Interviewer: The surface this antibody Fv covers belongs to a bacterial YCII-related domain-containing protein, with this sequence: MATEQEIREVKHRHSSRLLNQPGVSGVGIERDEQGNYVLAVHLADPDARKQLPDEIEGHPVKYIHTGPYRKLPADDQA

The starting Fv is: VH: QVQLQQSGPDVVRPGVSVKISCKGSGYTFTKHYMHWVKQSHAKSLEWIGVINPENDETKYNQKFKGKAAITVDKSSSTAYLELARLTSEDSAIYYCASSRGSTYLEYWGQGTSVTVSS VL: DIVLTQSPATLSVTPGDSVSLSCRASQTIRNFLHWYQQKSHESPRLLIKYANVLLSGIPSRFSGSGSGTDFTLSINSVETEDFGMYFCQQFFTESATFGAGTKLELK

The two are predicted to dock like this:
């Protein structure tokens, strides 16, 4: 299972590219239902999901649909 | 075939309130954000606010807090804009607009003219 | 609030001309910039979302570019149906704002 540090490195490598995609509002790290660390990508537009992968570097990505603008979570700035 | 049908024009005196309706059809009402926009003098556009009809969460332009109230009635697929204590500066065309995404305004109503006349 | 500055205020052109309309943001908005057309006596119409994503049903002569603070709407070979107002709009922060618009008119 991926460690928090492994997911943080994946986030660091991909955040700029993901945030440049139309309709992506944020990139963060969350826990799934099993407690595993996962990359979380926030979408301001449901159309954005169509152009984004199920996995990044072999890690599943959690997609979260968000409402009107919110500041990125603190860990998105790391 | 998304359609937003707004209520007809209002001519009112200063100090009263008006409530504008916007009925959505051709889509699942709770799956779109609903925005309100004011268009005054010479085509100037001002965003008033947005509501998520699924959970009634709202966000307002600070300029319109205390002036505007946005609500929805999910059973009739209708959004409302209430404008309080009207002055001549509130005379404008008011649009509702819906969108699947939260940051753009995809489908627009026909507009409702409000004229505040002393 | 983020201020969007559109220039020029008016463009007078002949059908067949190609034009560019500018929108500048007072701070970075990444690609959260959307373009609308409003013809006389009509509601606004979304043309482009996220700076460069053309909406379905919008003619391919329309295109958008830019990111950060500087954005451009381009129209290749203007047609008579294109005359009207063009607005940019952002919703990157707590409030959405619009530019003052560019009027595209027949010379």
């Amino acid at each position: 299972m991926a460690t928090e540090q492994e997911i943080r490195e994946v986030k660091h490598r991909h955040s700029s590219r993901l945030l440049n995609q139309p309709g992506v509002s944020g990139v963060g790290i969350e826990r799934d239902e099993q407690g595993n660390y996962v990359l979380a990508v926030h979408l301001a537009d449901p159309d954005a999901r169509k152009q984004l992968p199920d996995e990044i570097e072999g890690h599943p990505v959690k997609y979260i649909h968000t409402g009107p603008y919110r500041k990125l979570p603190a860990d998105d700035q790391a | 075939q998304v359609q937003l049908q707004q209520s007809g024009p209002d001519v009112v005196r200063p100090g009263v309130s008006v409530k504008i309706s916007c009925k959505g059809s051709g889509y699942t009402f709770t799956k779109h954000y609903m925005h309100w926009v004011k268009q005054s003098h010479a085509k100037s556009l001002e965003w008033i606010g947005v509501i998520n009809p699924e959970n009634d969460e709202t966000k307002y332009n600070q300029k319109f807090k205390g002036k505007a109230a946005i609500t929805v009635d999910k059973s009739s697929s209708t959004a409302y804009l209430e404008l309080a204590r009207l002055t001549s500066e509130d005379s404008a065309i008011y649009y509702c607009a819906s969108s699947r995404g939260s940051t753009y305004l995809e489908y627009w109503g026909q507009g409702t003219s409000v004229t505040v006349s002393s | 609030d983020i201020v969007l500055t559109q220039s020029p205020a008016t463009l007078s052109v002949t059908p067949g001309d190609s034009v560019s309309l500018s929108c500048r943001a007072s701070q970075t908005i990444r690609n959260f910039l959307h373009w609308y057309q409003q013809k006389s006596h009509e509601s606004p119409r979304l043309l482009i979302k996220y700076a460069n994503v053309l909406l379905s049903g919008i003619p391919s002569r329309f295109s958008g570019s830019g990111s950060g603070t500087d954005f451009t709407l381009s129209i290749n070979s203007v047609e008579t149906e294109d005359f009207g107002m063009y607005f940019c709009q952002q919703f990157f922060t707590e409030s959405a704002t619009f530019g003052a618009g560019t009027k595209l008119e027949l010379k």

What is that surface like?

Designer: Much of it is loop. The light chain covers target Leu19 to Ser25, both chains meet the stretch from Ala44 to Asp47 with its acidic side chains, and both reach Pro68. Numbering runs sequentially along each chain. All structures and binding effects here are computed, and only experiments could confirm them.

Interviewer: Take the starting design as the reference. What does light-chain Tyr50→Ser do?

Designer: Computed binding goes up, and this mutant becomes the reference. In CDR-L2, the tyrosine lies against target Pro22, Gly23 and Asp45, while serine touches only Pro22. Nearby, light-chain Arg30 and Asn31 gain hydrogen bonds to the backbone of target Ser25 and Gln21, respectively. Removing the ring may let CDR-L1 settle closer.

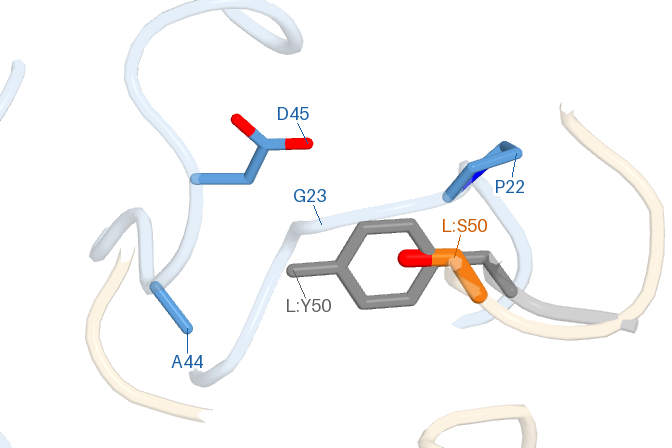
Light-chain Tyr50→Ser beside target Pro22, Gly23, Ala44 and Asp45, with the old side chain gray, the new one orange and target residues blue. The close-ups each come from a single predicted structure, whose polar contacts are dashed; a bond that most other predictions lack is treated as absent in the text.

Interviewer: What about light-chain Arg30→Tyr, in CDR-L1?

Designer: Predicted affinity falls sharply. Arginine hydrogen-bonds to the backbone of target Val24 and Ser25, whereas the mutant cannot be placed reliably on the target. A tyrosine hydroxyl is probably no substitute for a flexible side chain tipped with hydrogen-bond donors.

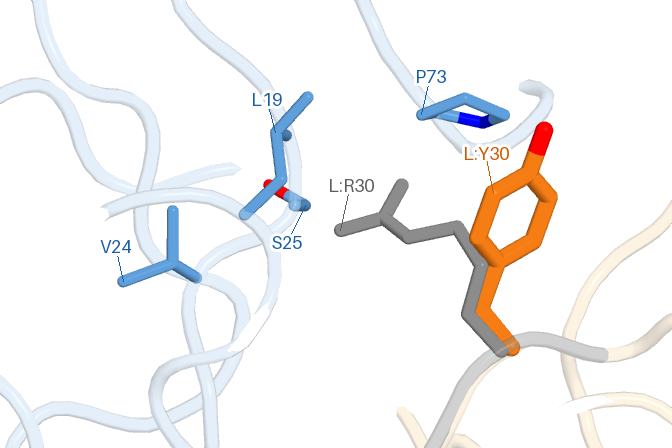
Light-chain Arg30→Tyr laid onto the reference pose, near target Leu19, Val24, Ser25 and Pro73.

Interviewer: And light-chain Arg30→Trp?

Designer: It is a far poorer predicted binder, also without a dependable pose. Tryptophan has a donor, but holds it in a rigid, bulky ring that seems ill suited to reaching the backbone groups arginine finds.

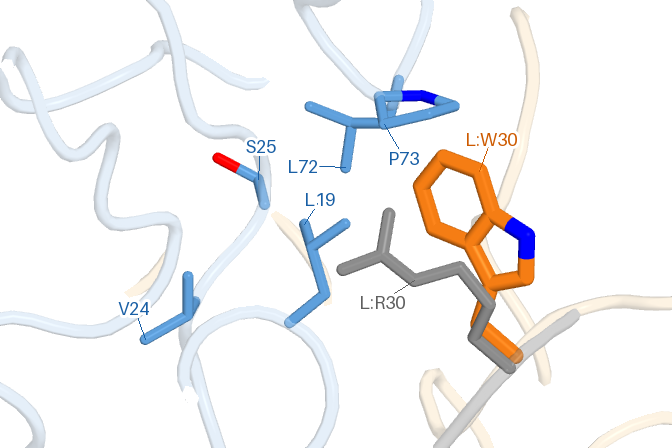
Light-chain Arg30→Trp laid onto the reference pose, near target Leu19, Val24, Ser25 and Leu72.

Interviewer: How does heavy-chain Tyr33→Gly fare together with light-chain Phe32→His?

Designer: The pair is strongly disfavored by the calculation. In CDR-H1, glycine only grazes target Pro68, where tyrosine rests against it. In CDR-L1, histidine loses the phenylalanine's close fit with target Gly23, Val24, Ser25 and Ala44. The pose shifts, and heavy-chain Val50 and Ser102 lose contacts too. Both mutations remove nonpolar surface, so either could be responsible.

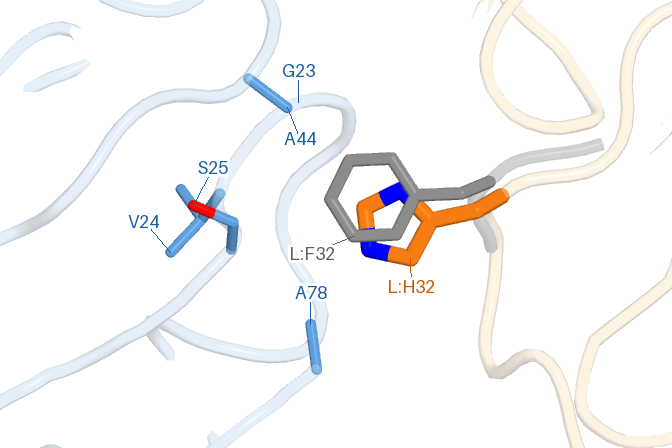
Light-chain Phe32→His with target Gly23, Val24, Ser25, Ala44 and Ala78.

Interviewer: What happens with heavy-chain Ser102→Thr plus light-chain Asn31→Leu?

Designer: Computed binding goes down steeply, and no trustworthy pose emerges. In the reference, Ser102 of CDR-H3 hydrogen-bonds to the backbone of target Ala44 and Thr66, and Asn31 to that of Asn20 and Gln21. Threonine's extra methyl may crowd its site, and leucine's side chain cannot form hydrogen bonds, but their effects cannot be separated.

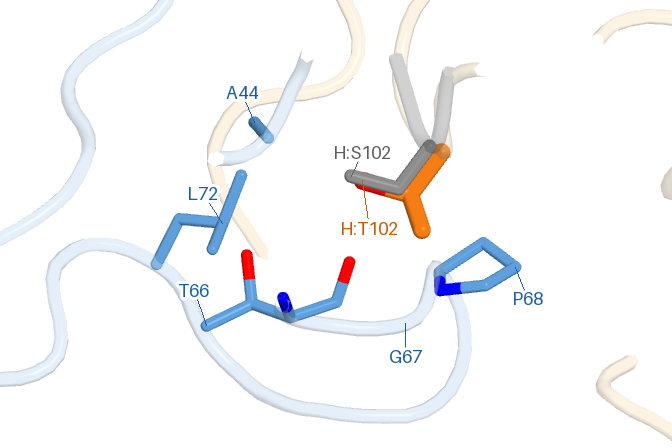
Heavy-chain Ser102→Thr laid onto the reference pose, near target Ala44, Thr66, Gly67 and Pro68.

Interviewer: And heavy-chain Gly101→Ala, in CDR-H3?

Designer: That is computed to be unfavorable. Glycine skims target Ala44, Asp45 and Pro46. Alanine presses against Asp45, but light-chain Lys49 loses its packing with that residue, and light-chain Phe32 loses target Gly23. Even a methyl group appears to disturb the neighbors.

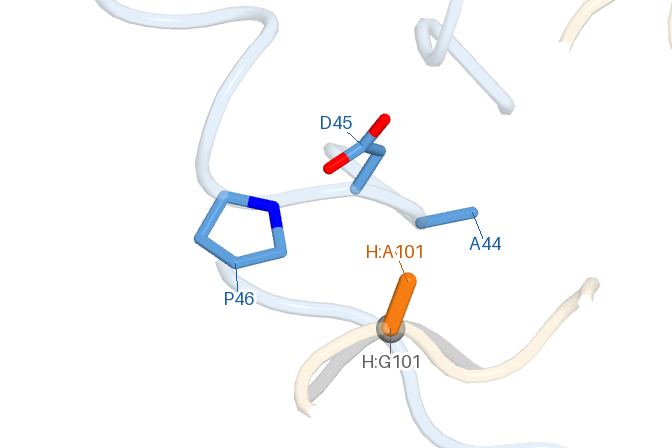
Heavy-chain Gly101→Ala beside target Ala44, Asp45 and Pro46.

Interviewer: What comes of light-chain Asn31→His with light-chain Asn52→Arg?

Designer: Predicted affinity rises, and both mutations join Ser50 in the new reference. Asn31 bonds to the backbone of target Asn20 and Gln21; histidine bonds to that of Gln21 and Gly23 and leans on Pro22. In CDR-L2, Asn52 hardly reaches Pro22, whereas arginine lies against it and bonds to the Asn20 backbone. The pair seems to wrap this loop more fully, though neither can take sole credit.

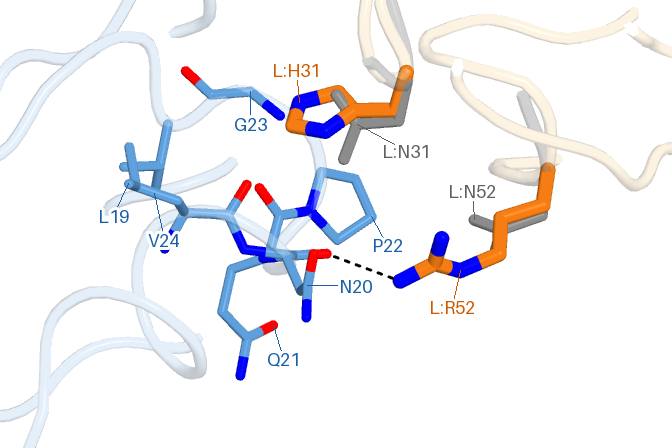
Light-chain Asn31→His and Asn52→Arg around target Asn20, Gln21, Pro22 and Gly23.

Interviewer: How about heavy-chain Lys59→Met combined with light-chain Phe32→Tyr?

Designer: This mutant is a much poorer predicted binder. In CDR-H2, position 59 trades target Tyr69 for Pro68. Tyr32 gains hydrogen bonds to the Val24 and Ser25 backbone, but gives up the phenylalanine's packing with Gly23, Ala44 and Leu72. Light-chain His31 and Arg52 also lose their bonds to Gly23 and Asn20. The new hydrogen bonds may come at the cost of fit, although methionine could contribute to the drop.

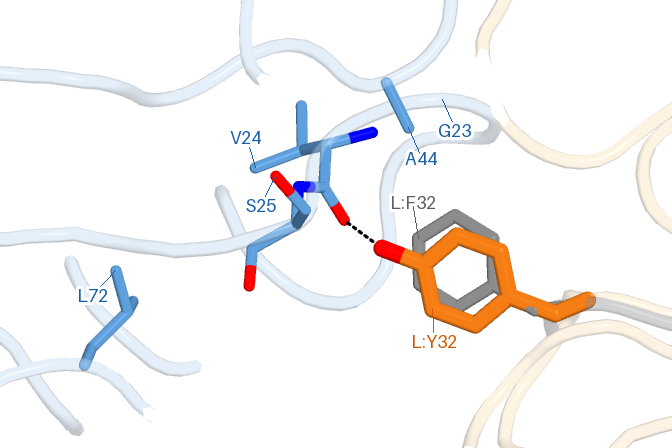
Light-chain Phe32→Tyr with target Gly23, Val24, Ser25, Ala44 and Leu72.

Interviewer: And light-chain Arg30→Pro with light-chain Phe32→Arg?

Designer: The calculation heavily disfavors them and finds no convincing pose. Proline cannot supply the hydrogen bonds Arg30 makes in this reference to the backbone of target Leu19, Val24, Ser25 and Pro73. Arginine at 32 brings charge where a nonpolar ring meets Ala44 and Leu72. Either might be enough.

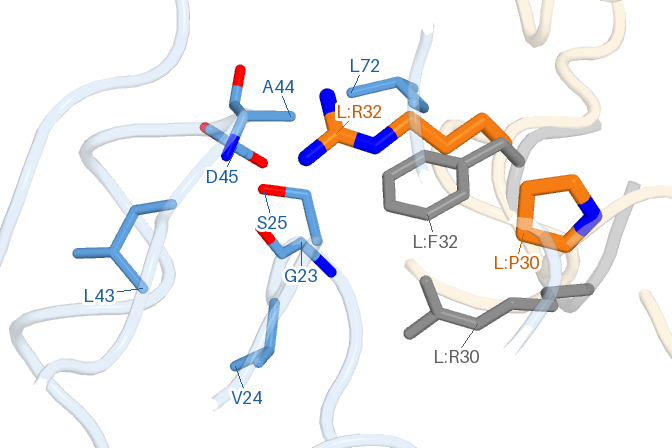
Light-chain Arg30→Pro and Phe32→Arg laid onto the reference pose, near target Gly23, Val24, Ser25, Ala44 and Leu72.

Interviewer: Back in CDR-H3, what does heavy-chain Thr103→Asp do?

Designer: Predicted affinity falls a long way, and the mutant has no reliable placement. Threonine only brushes target Ala44 and Leu72, so lost contacts explain little. A carboxylate may be costly beside these nonpolar residues, with acidic Asp45 also nearby.

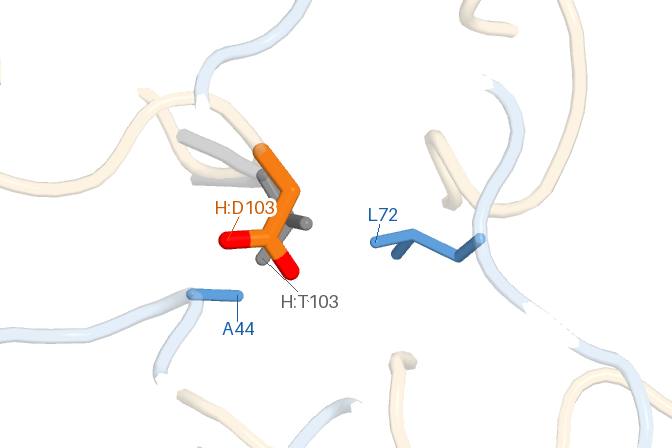
Heavy-chain Thr103→Asp laid onto the reference pose, near target Ala44 and Leu72.

Interviewer: What about heavy-chain Ser102→Gly?

Designer: Computed binding goes down. Glycine keeps the backbone-to-backbone hydrogen bond with target Ala44, but loses serine's side-chain bonds to Ala44 and Thr66 and its fit against Gly67 and Pro68. That small hydroxyl side chain appears to bridge separate target loops.

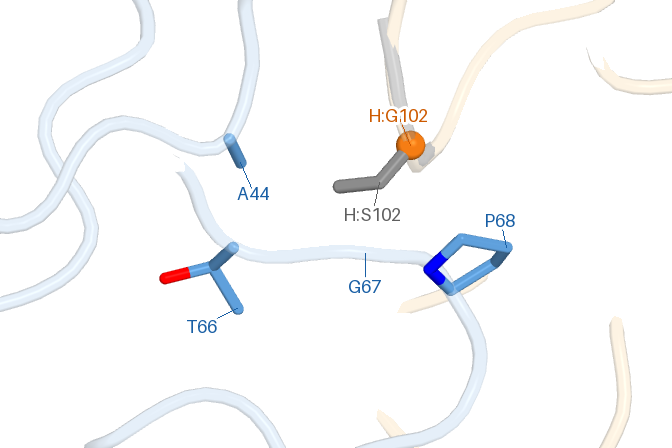
Heavy-chain Ser102→Gly with target Ala44, Thr66, Gly67 and Pro68.

Interviewer: And heavy-chain Lys59→Asn?

Designer: Predicted affinity is essentially unchanged, so the reference stays. Lysine lies along target Tyr69, while asparagine only grazes Pro68, and heavy-chain Tyr33 loses Tyr69 too. Those particular contacts seem dispensable.

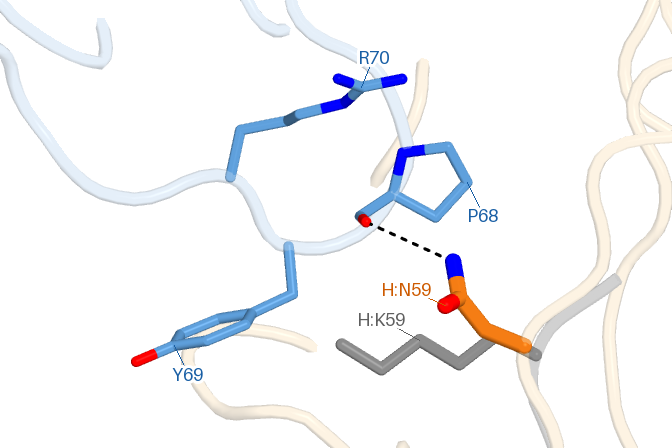
Heavy-chain Lys59→Asn near target Pro68, Tyr69 and Arg70.

Interviewer: How does heavy-chain Thr103→His turn out?

Designer: It is disfavored by the calculation. Histidine sits more firmly against target Ala44 than threonine does, and some contacts appear elsewhere, but light-chain Phe32 loses Gly23 and heavy-chain Tyr33 loses Tyr69. Taken with the aspartate result, this suggests a site that suits something small and uncharged.

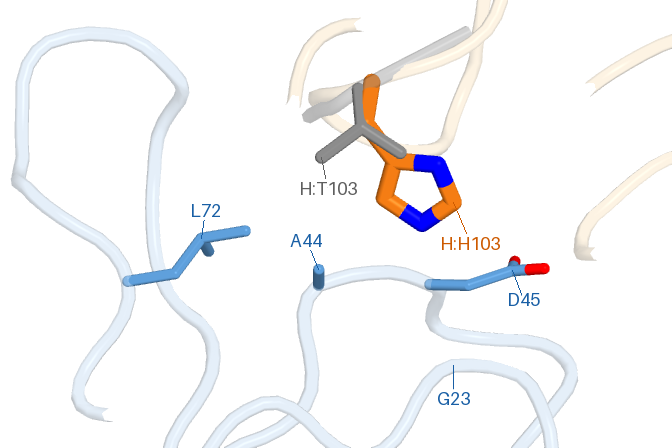
Heavy-chain Thr103→His with target Gly23, Ala44, Asp45 and Leu72.

Interviewer: What if heavy-chain Ser102→Gly and Thr103→Asp come together?

Designer: The combination is computed to be highly unfavorable. Gly102 retains only its backbone bond to target Ala44, and Asp103 makes just glancing contact with Ala44 and Pro68. Despite new contacts elsewhere, heavy-chain Val50 loses Pro68, and light-chain Phe32 and Phe92 lose Leu72. Any room glycine frees does not appear to compensate for the aspartate.

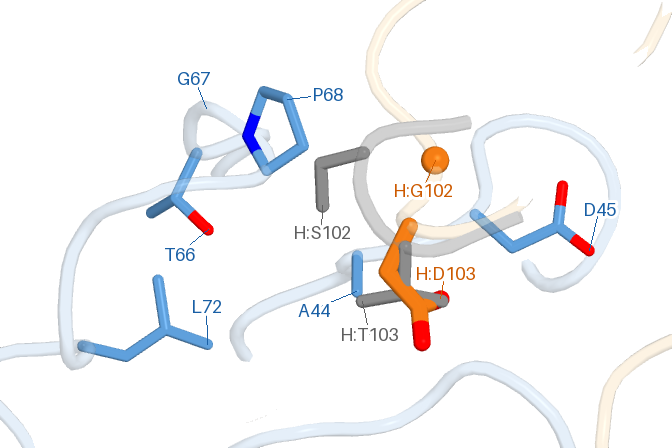
Heavy-chain Ser102→Gly and Thr103→Asp near target Ala44, Asp45, Thr66, Pro68 and Leu72.

Interviewer: In CDR-L3, what does light-chain Phe92→Leu do?

Designer: Computed binding holds about level, and the reference keeps phenylalanine. Leucine still nestles against target Leu72, though the backbone-to-backbone hydrogen bond with it disappears. Nonpolar contact may matter more here than the ring itself.

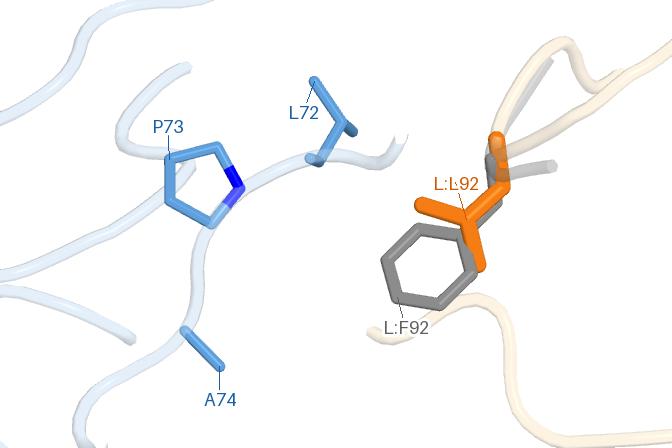
Light-chain Phe92→Leu beside target Leu72, Pro73 and Ala74.

Interviewer: And heavy-chain Asn52→Phe, in CDR-H2?

Designer: That makes a poorer predicted binder. Asparagine rests against target Tyr69, but phenylalanine finds no lasting contact. Heavy-chain Tyr33 and Glu57 also lose Tyr69, and light-chain Phe32 loses Leu72. The larger ring may disrupt the local fit instead of stacking with the tyrosine.

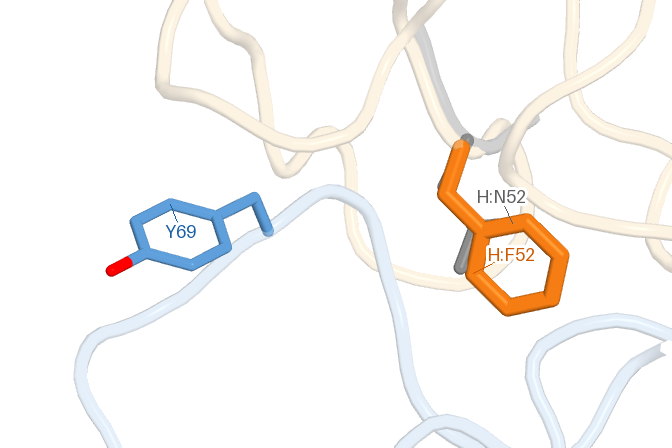
Heavy-chain Asn52→Phe near target Tyr69.

Interviewer: What about light-chain Arg52→Glu?

Designer: Predicted affinity falls greatly, with no credible pose. Arginine bonds to the target Asn20 backbone and covers Pro22. Glutamate cannot donate a hydrogen bond to a backbone carbonyl, and its negative charge may be unwelcome on a face carrying Asp45 and Asp47.

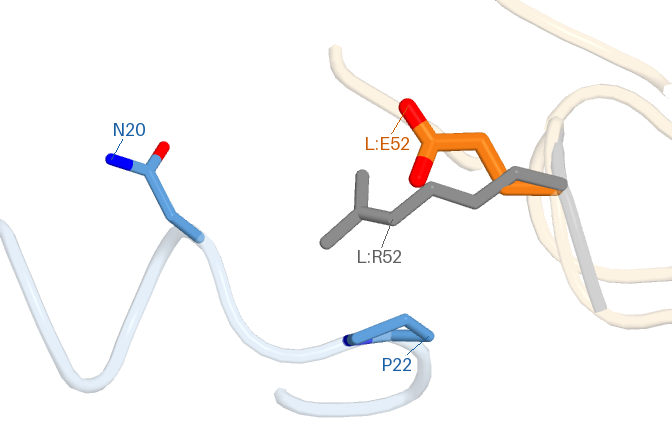
Light-chain Arg52→Glu laid onto the reference pose, near target Asn20 and Pro22.

Interviewer: Which design comes out best overall?

Designer: The reference carrying light-chain Asn31→His, Tyr50→Ser and Asn52→Arg. It is a far better predicted binder than the start, with moderate confidence in the modelled interface. Its sequence is: VH: QVQLQQSGPDVVRPGVSVKISCKGSGYTFTKHYMHWVKQSHAKSLEWIGVINPENDETKYNQKFKGKAAITVDKSSSTAYLELARLTSEDSAIYYCASSRGSTYLEYWGQGTSVTVSS VL: DIVLTQSPATLSVTPGDSVSLSCRASQTIRHFLHWYQQKSHESPRLLIKSARVLLSGIPSRFSGSGSGTDFTLSINSVETEDFGMYFCQQFFTESATFGAGTKLELK

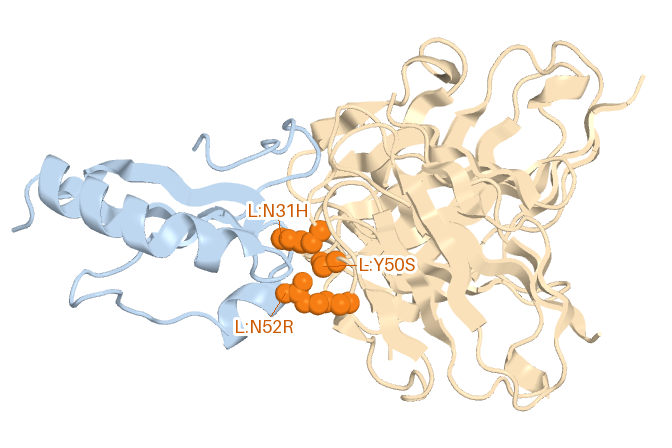
The whole final complex, with the target pale blue, the binder pale orange and side chains that differ from the start as orange spheres.

Interviewer: So what does this target want from a binder?

Designer: Around target Leu19 to Ser25, the predictions favor hydrogen-bond donors that reach the backbone: light-chain Arg30, and His31 with Arg52, alongside a small serine at 50. Light-chain Phe32 is best kept, although every replacement comes paired with another mutation.

At target Ala44, they favor a compact heavy-chain Gly101, Ser102 and Thr103. Light-chain Lys49 and heavy-chain Arg100 and Tyr104 meet the target's aspartates, and heavy-chain Tyr33 and Val50 and light-chain Phe91 cover Pro68, though none is varied alone. Heavy-chain 59 tolerates asparagine, and light-chain 92 leucine.

The predictions argue against aromatic rings at light-chain 30 or heavy-chain 52, extra bulk at heavy-chain 101 or 103, losing the hydroxyl at heavy-chain 102, and negative charge at heavy-chain 103 or light-chain 52.